# Reading a nanobody interface with a DUF6922 protein

The target, a DUF6922 domain-containing protein from the Patescibacteria group: MLPASLRPLFWSYEFEKLNLEKDGPLIIRQVINYGRWEDWKWLLKNYGRGKVKKTIQATPASGFRPQALKLITLLLGAAEPKYASRSTR

The starting binder, a nanobody: QVQLVESGGGLVQAGGSLRLSCTASGYTISNYIVAWYRQAPGKERELVAAILDDGDTAYADSVKGRFTISRDNTKNTVSLQMDSLKPEDTAVYYCNAFRFGRGPEGEYNFWGQGTQVTVSS

A model of the two together, with the target as the first chain:
């Protein structure tokens, strides 16, 4: 069962029905996109760096807020997912 | 409202050092993630170093061991010590203060105007 402190990150879901194992990818995405550093520390402790990294790599980069993605990938030491679109500069 | 002022940029020879500073006014940055980004001509802006609100730090692989980010909350300042500079470190360096809001809104995201760092070979 998710810590009650995470409820604000899941405003569009039934929080009490979220399952740590079954809903892992959703939980990882929501915490990365909408959590603070303390929530990110919980995420890394609960899932481990490897699972979080794997989930990020399996998600299109457009599924993340750009600054959140840049920061989490720096913290994990991972390469950022490649974008299909070209930079205009 | 947060205003960020960068200082410390300039011209330096390869192997030299510079210390960048980012000072906030109008709000305390102790609750913010503070980061340095850089952008070289023709390249995308890249995240170089970050210091988190609890003091943890992270660095891009290209600068590890050479750059050190630090925070002085009594002066509302974050610094980037840059040692062993290389020509590829040449870029405009930007200070960013960023705080996630919990939930669908409520983030704060402030940028400085940038300071030029030029490393000659």
């Amino acid at each position: 069962m998710l810590p009650a402190s995470l409820r604000p990150l899941f405003w569009s879901y039934e929080f009490e029905k979220l399952n740590l194992e079954k809903d892992g990818p959703l939980i990882i995405r929501q915490v990365i996109n909408y959590g603070r550093w303390e929530d990110w520390k919980w995420l890394l402790k609960n899932y481990g760096r490897g699972k979080v990294k794997k989930t990020i790599q399996a998600t299109p980069a457009s599924g993340f807020r750009p600054q959140a993605l840049k920061l989490i990938t720096l913290l994990l030491g991972a390469a950022e997912p490649k974008y299909a679109s070209r930079s205009t500069r | 409202q947060v205003q960020l002022v960068e200082s410390g940029g300039g011209l330096v020879q390869a192997g030299g050092s510079l210390r960048l500073s980012c000072t906030a006014s109008g709000y305390t940055i102790s609750n913010y993630i503070v980061a340095w980004y850089r952008q070289a001509p023709g390249k995308e802006r890249e995240l170089v170093a970050a210091i988190l609100d609890d003091g943890d730090t992270a660095y891009a692989d290209s600068v590890k061991g050479r750059f050190t980010i630090s925070r002085d909350n009594t002066k509302n300042t974050v610094s980037l010590q840059m040692d062993s500079l290389k020509p590829e470190d040449t870029a405009v360096y930007y200070c960013n203060a960023f705080r996630f809001g919990r939930g669908p809104e409520g983030e704060y995201n402030f940028w400085g105007q940038g300071t030029q760092v030029t490393v000659s070979s």

## The site

The site combined helical target residues, including Trp37, Trp40, Gln67, Leu71, Leu74 and Leu75, with the loop residues Arg36 and Arg65. The binder's CDR2 lay against Trp37 and the leucines, while CDR3 reached the arginines and Gln67. Numbering runs sequentially along each chain, without an antibody scheme.

All structures and binding effects here were computed, and none was measured at the bench. Each mutant was made from the current lead, initially the starting nanobody, and compared with it.

## Hydrogen bonds and salt bridges

D54Q+R102Q was predicted to bind more weakly. In CDR2, Asp54 had hydrogen-bonded to target Trp37 and paired with Lys41, whereas glutamine bonded to Glu38. In CDR3, Arg102 gave up a salt bridge to target Asp39 and a hydrogen bond to the Ser5 backbone. Neutral amides cannot form salt bridges, so either replacement could have been costly.

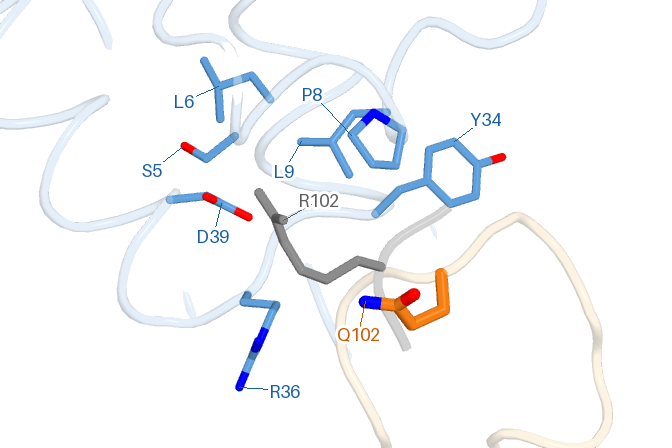
R102Q near target Ser5, Arg36 and Asp39, with the old side chain gray, the new one orange and target residues blue. The close-ups each come from a single predicted structure, whose polar contacts are dashed; some don't hold up in repeat predictions, and the text doesn't count them.

N109S left predicted affinity about the same, and the lead was kept. Serine preserved this CDR3 position's hydrogen bond to target Gln67, suggesting that either small polar side chain could serve.

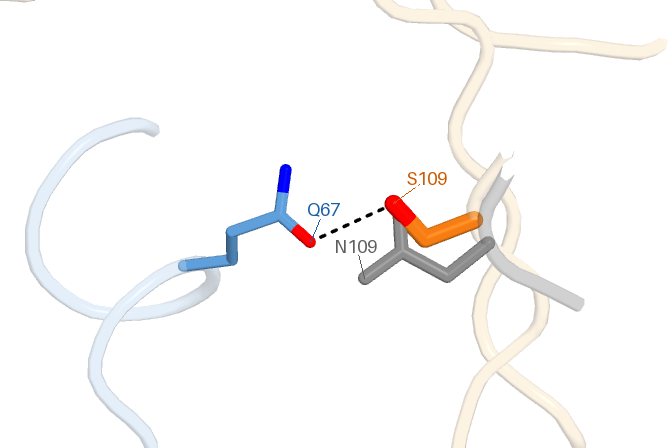
N109S beside target Gln67.

With N96S+G101V, also in CDR3, the modelled interaction was again essentially unchanged, and neither replacement was adopted. Ser96 lost asparagine's hydrogen bond to target Gln67, and Val101, like glycine, only grazed target Tyr34. That bond seemed dispensable, though a new backbone bond from binder Pro104 to target Arg65 may have compensated.

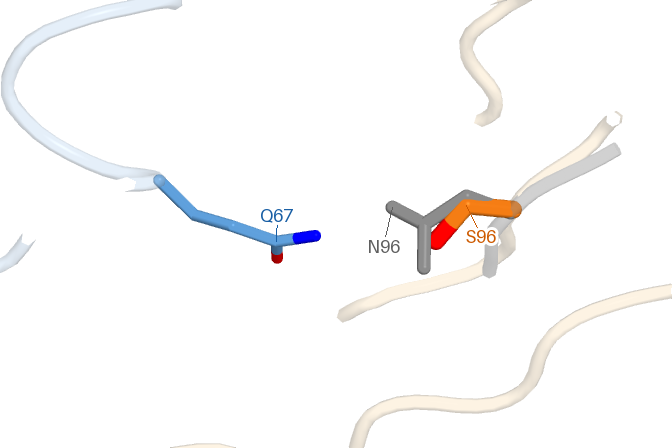
N96S beside target Gln67.

## Around Trp37 and the leucine patch

A50H+F100L was predicted to bind far more weakly, and the nanobody could not be placed reliably. Ala50 in CDR2 had sat lightly against target Leu71 and Leu74, while Phe100 in CDR3 had packed among target Arg36, Trp40 and Arg65. Histidine may have crowded the leucines, but the two replacements could not be separated.

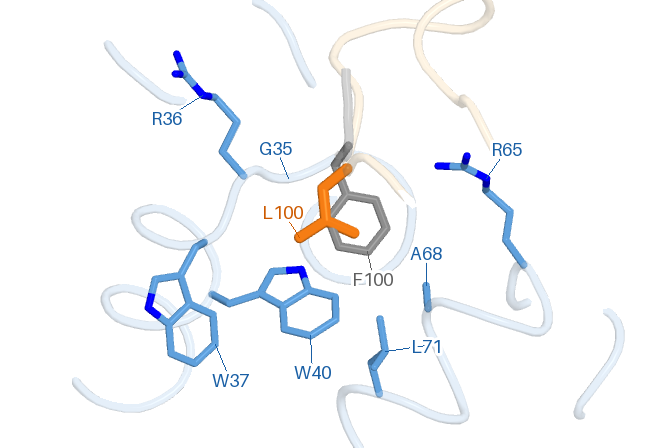
F100L amid target Arg36, Trp40 and Arg65.

Predicted affinity was also much lower for D54I+A58F, with no dependable structure. Isoleucine could not supply Asp54's polar bonds, and a phenyl ring might not have fitted where Ala58 of CDR2 met target Leu74 and Leu75.

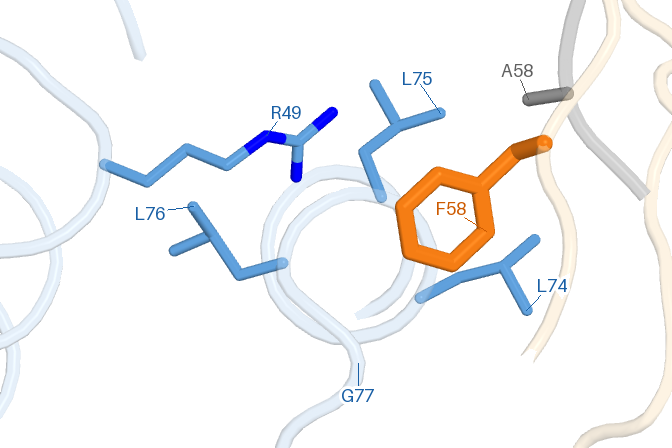
A58F beside target Leu74 and Leu75.

D53S+F98V was predicted to bind more tightly and became the current lead. Ser53 in CDR2 only brushed target Trp37, as aspartate had, and Val98 in CDR3 still packed against target Gln67. Binder Phe100 moved from target Gly35 toward Gln67. Such modest changes did not clearly explain the gain.

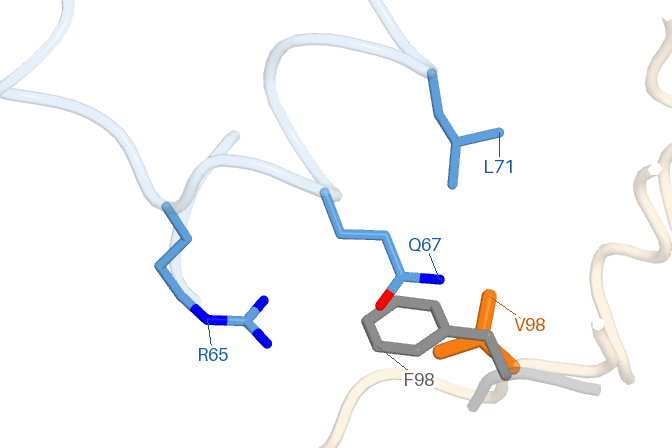
F98V with target Arg65, Gln67 and Leu71.

S53W made the modelled interaction much weaker and left the binding position uncertain. Aspartate and serine had both been accommodated at the edge of target Trp37, so the large indole probably lacked room.

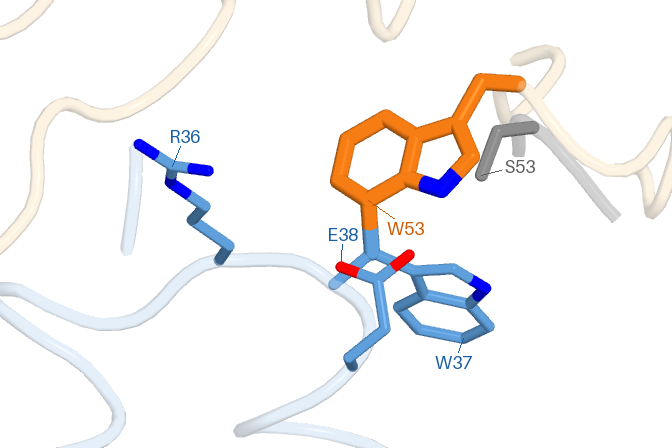
S53W near target Arg36, Trp37 and Glu38.

## The charged rim

E107M lowered predicted affinity. Glu107 in CDR3 had formed a salt bridge with target Arg65, which methionine hardly reached. Binder Phe100 also lost its backbone hydrogen bond to target Arg36, suggesting that the glutamate had helped position the loop.

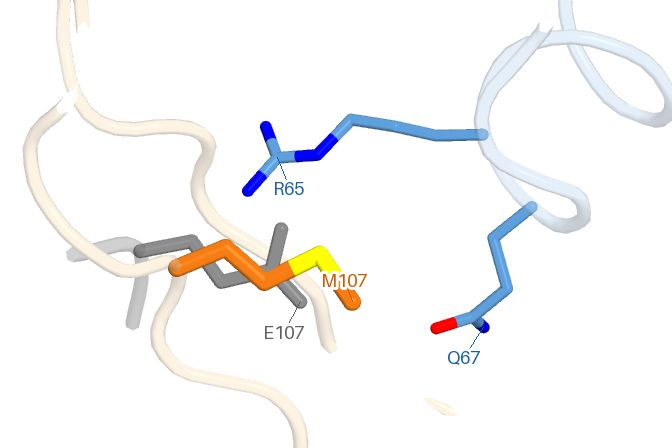
E107M near target Arg65 and Gln67.

R99T+F100V was predicted to bind much more weakly, without a trustworthy arrangement of the complex. Threonine removed a positive charge from beside target Arg36, which should have eased repulsion, but valine replaced a ring packed against target Trp40 and Leu71. Adjacent beta-branched residues may also have constrained CDR3.

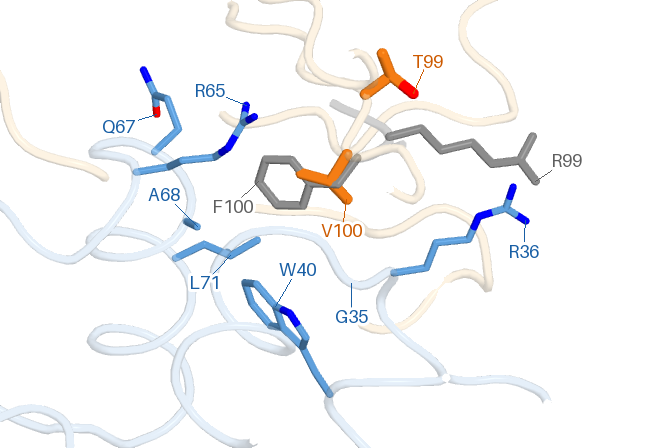
F100V and R99T near target Arg36, Trp40 and Leu71.

For D54L+Y59F, the modelled interaction got weaker. Leu54 still packed against target Trp37 but could not hydrogen-bond to it, while CDR2 position 59 remained marginal to target Leu74. The missing bond was the likelier cause, consistent with both earlier mutants that lacked Asp54.

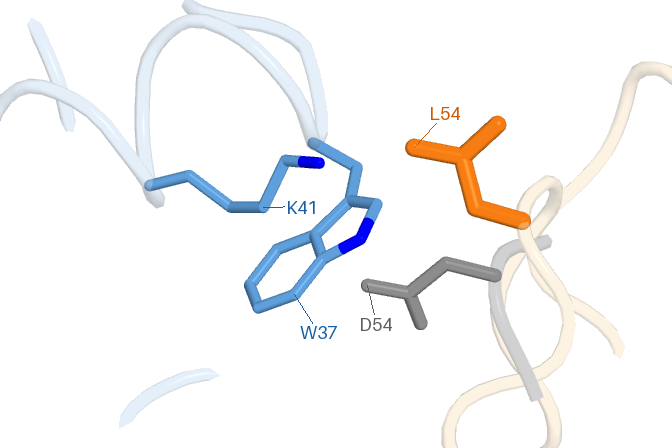
D54L with target Trp37 and Lys41.

L52I+R102N made little difference to predicted affinity and was not carried forward. Ile52 in CDR2 kept leucine's contacts with target Trp37 and Leu75. Asn102 abandoned arginine's bonds to target Ser5 and Asp39 and settled against Pro8, so that salt bridge appeared not to be indispensable.

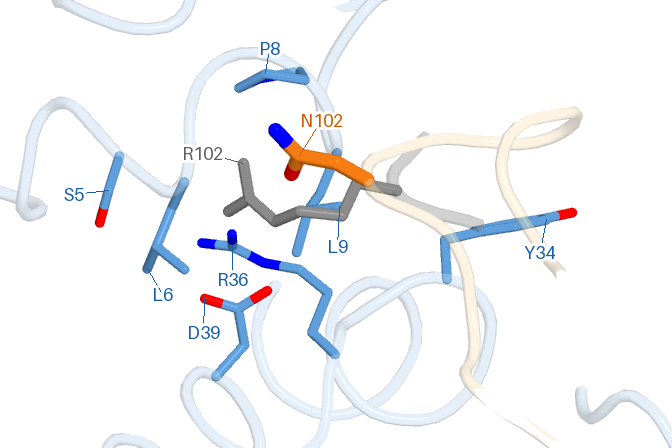
R102N near target Ser5, Pro8 and Asp39.

## The hydrophobic face at Trp40

A50W was predicted to bind far more weakly, and no credible complex emerged. Alanine had made only glancing contact with target Leu71 and Leu74. Together with the earlier histidine mutant, this suggested a gap too narrow for a ring.

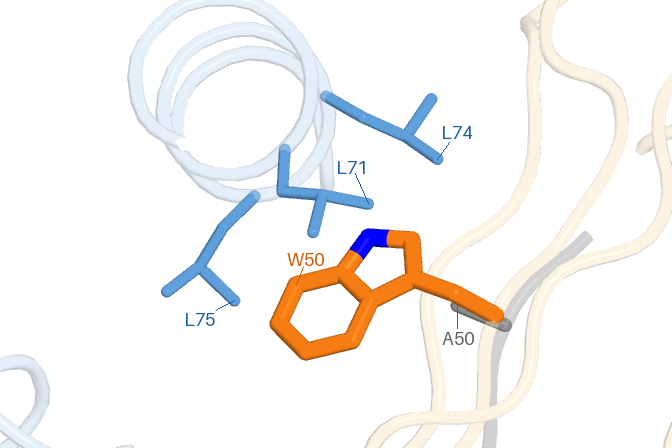
A50W facing target Leu71, Leu74 and Leu75.

L52F gave a much higher predicted affinity and became the current lead. Phenylalanine retained leucine's packing against target Trp37 and Leu75 and also reached Trp40, while binder Asp56 regained contact with Trp37. Because this replacement came alone, the gain belonged to it, most plausibly through a broad nonpolar ring fitting against the tryptophans.

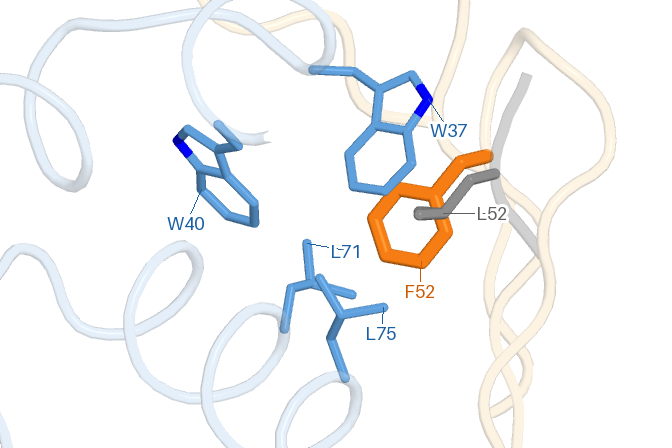
L52F among target Trp37, Trp40, Leu71 and Leu75.

The modelled interaction got stronger with D56I+F100G, which took over as the lead. Ile56 in CDR2 offered target Trp37 a hydrocarbon surface in place of a carboxylate. Gly100 surrendered the ring's packing, but binder Arg99 now lay against target Arg36, Glu107 against Arg65, and the Arg102 backbone bonded to that of target Tyr34. Better nonpolar contact, a more flexible CDR3, or both could have been responsible.

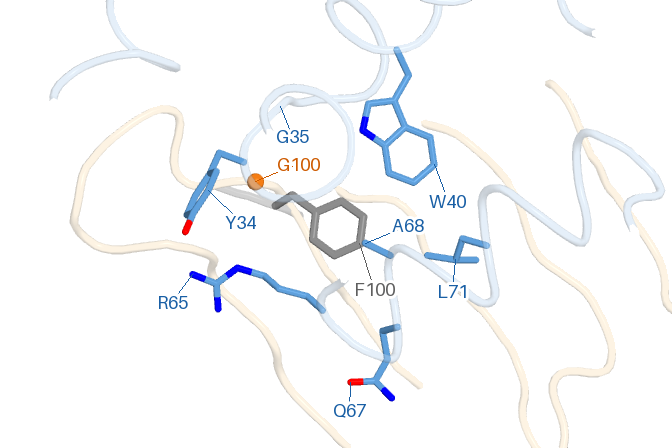
F100G near target Tyr34, Trp40 and Arg65.

## The tryptophans and the neighboring loops

F52G+G106N was predicted to bind more weakly. Gly52 lost the contact with target Trp40 and scarcely met Trp37 or Leu75, while Asn106 in CDR3 found no stable partner. Binder Ile33 and Ala50 picked up packing against Trp37 or Leu75, perhaps partly covering for the missing ring.

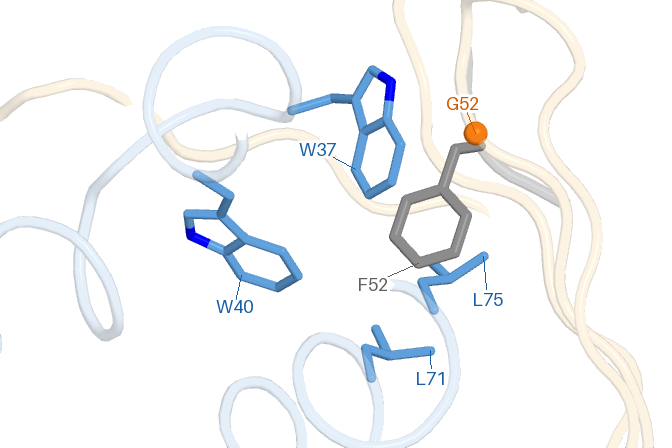
F52G with target Trp37, Trp40, Leu71 and Leu75.

Predicted affinity fell with G100L. Leucine added packing against target Arg36 and Trp40, but the Arg99 contact with Arg36 and the Arg102 backbone bond to Tyr34 disappeared. In this lead, the loop arrangement allowed by glycine seemed worth more than the added contact.

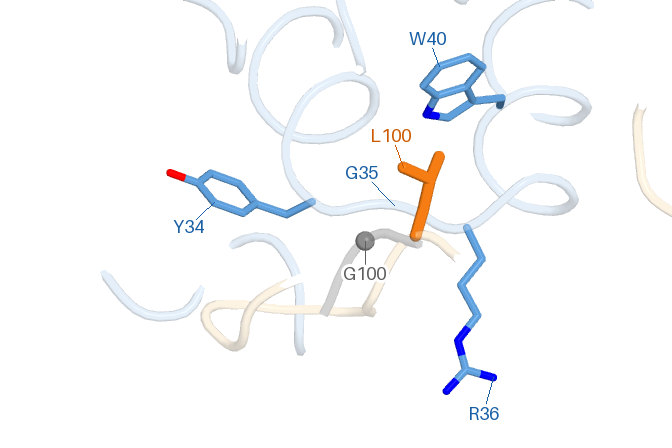
G100L beside target Tyr34, Gly35, Arg36 and Trp40.

F52I+I56A made the modelled interaction far weaker. Ile52 touched target Trp37 and Leu75 but fell short of Trp40, and Ala56 no longer held contact with Trp37. Both replacements removed nonpolar surface from the same patch, and their shares of the loss were unknown.

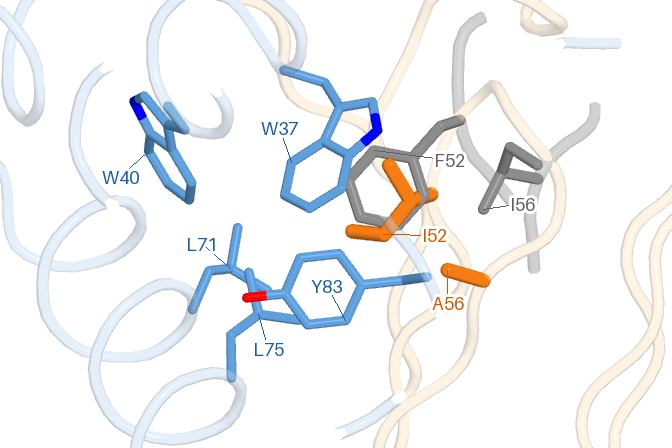
F52I and I56A near target Trp37, Trp40 and Leu75.

F52Y+R102M was predicted to bind much more weakly. Tyr52 hydrogen-bonded to the backbone of target Leu71 but lost Trp40, as though its hydroxyl had redirected the ring. Met102 shed arginine's bonds to target Ser5, Tyr34 and Asp39, so tyrosine could not be blamed alone.

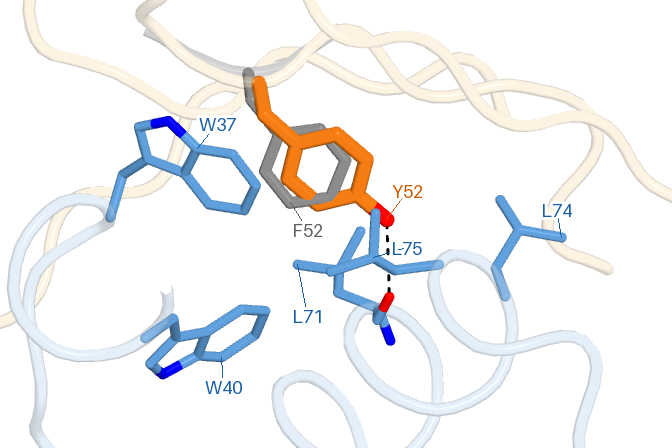
F52Y among target Trp37, Trp40, Leu71 and Leu75.

For F52I+G106Y, predicted affinity was far lower. Ile52 again missed target Trp40. Tyr106 packed against target Arg65, but binder Glu107 lost its own packing there, so the new ring may only have displaced an existing contact. Glycine's place in CDR3 was kept.

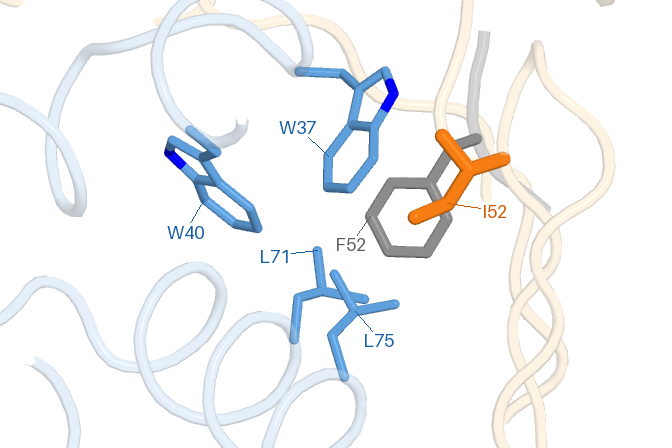
F52I with target Trp37, Trp40, Leu71 and Leu75.

## What the target wants from a binder

The best design carried L52F+D53S+D56I+F98V+F100G. It was predicted to bind far more tightly than the starting nanobody, and its interface was modelled with confidence.

Its sequence: QVQLVESGGGLVQAGGSLRLSCTASGYTISNYIVAWYRQAPGKERELVAAIFSDGITAYADSVKGRFTISRDNTKNTVSLQMDSLKPEDTAVYYCNAVRGGRGPEGEYNFWGQGTQVTVSS

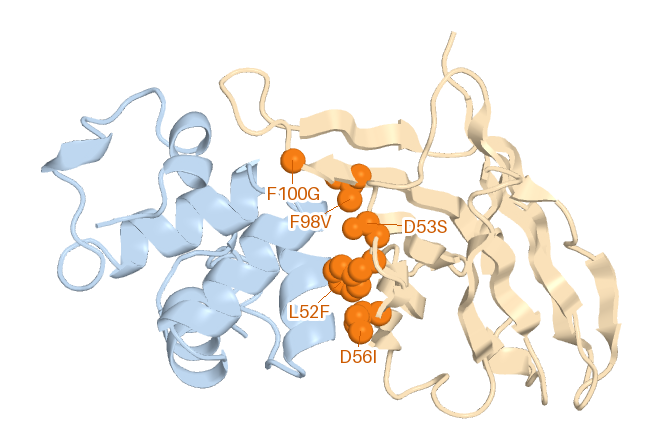
The whole final complex, with the target pale blue, the binder pale orange and side chains that differ from the start as orange spheres.

Above all, the predictions favored phenylalanine at binder position 52, spanning target Trp37, Trp40 and Leu75. Around it they favored nonpolar Ile56 against Trp37 and Asp54 bonded to Trp37 and Lys41, although neither position was tested alone. Binder Ile33, Leu47 and Ala58 supplied further nonpolar packing against target Leu71 or Leu74.

In CDR3, they favored glycine over leucine at position 100, Glu107 beside target Arg65, and a small polar residue at 109 for target Gln67. Arg102 linked target Ser5, Tyr34 and Asp39, though asparagine had been tolerated there in an earlier paired mutant.

The predictions argued against bulky rings at binder positions 50 and 53, and less certainly at 58, and against giving up the acids at 54 and 107 or the contact between position 52 and target Trp40.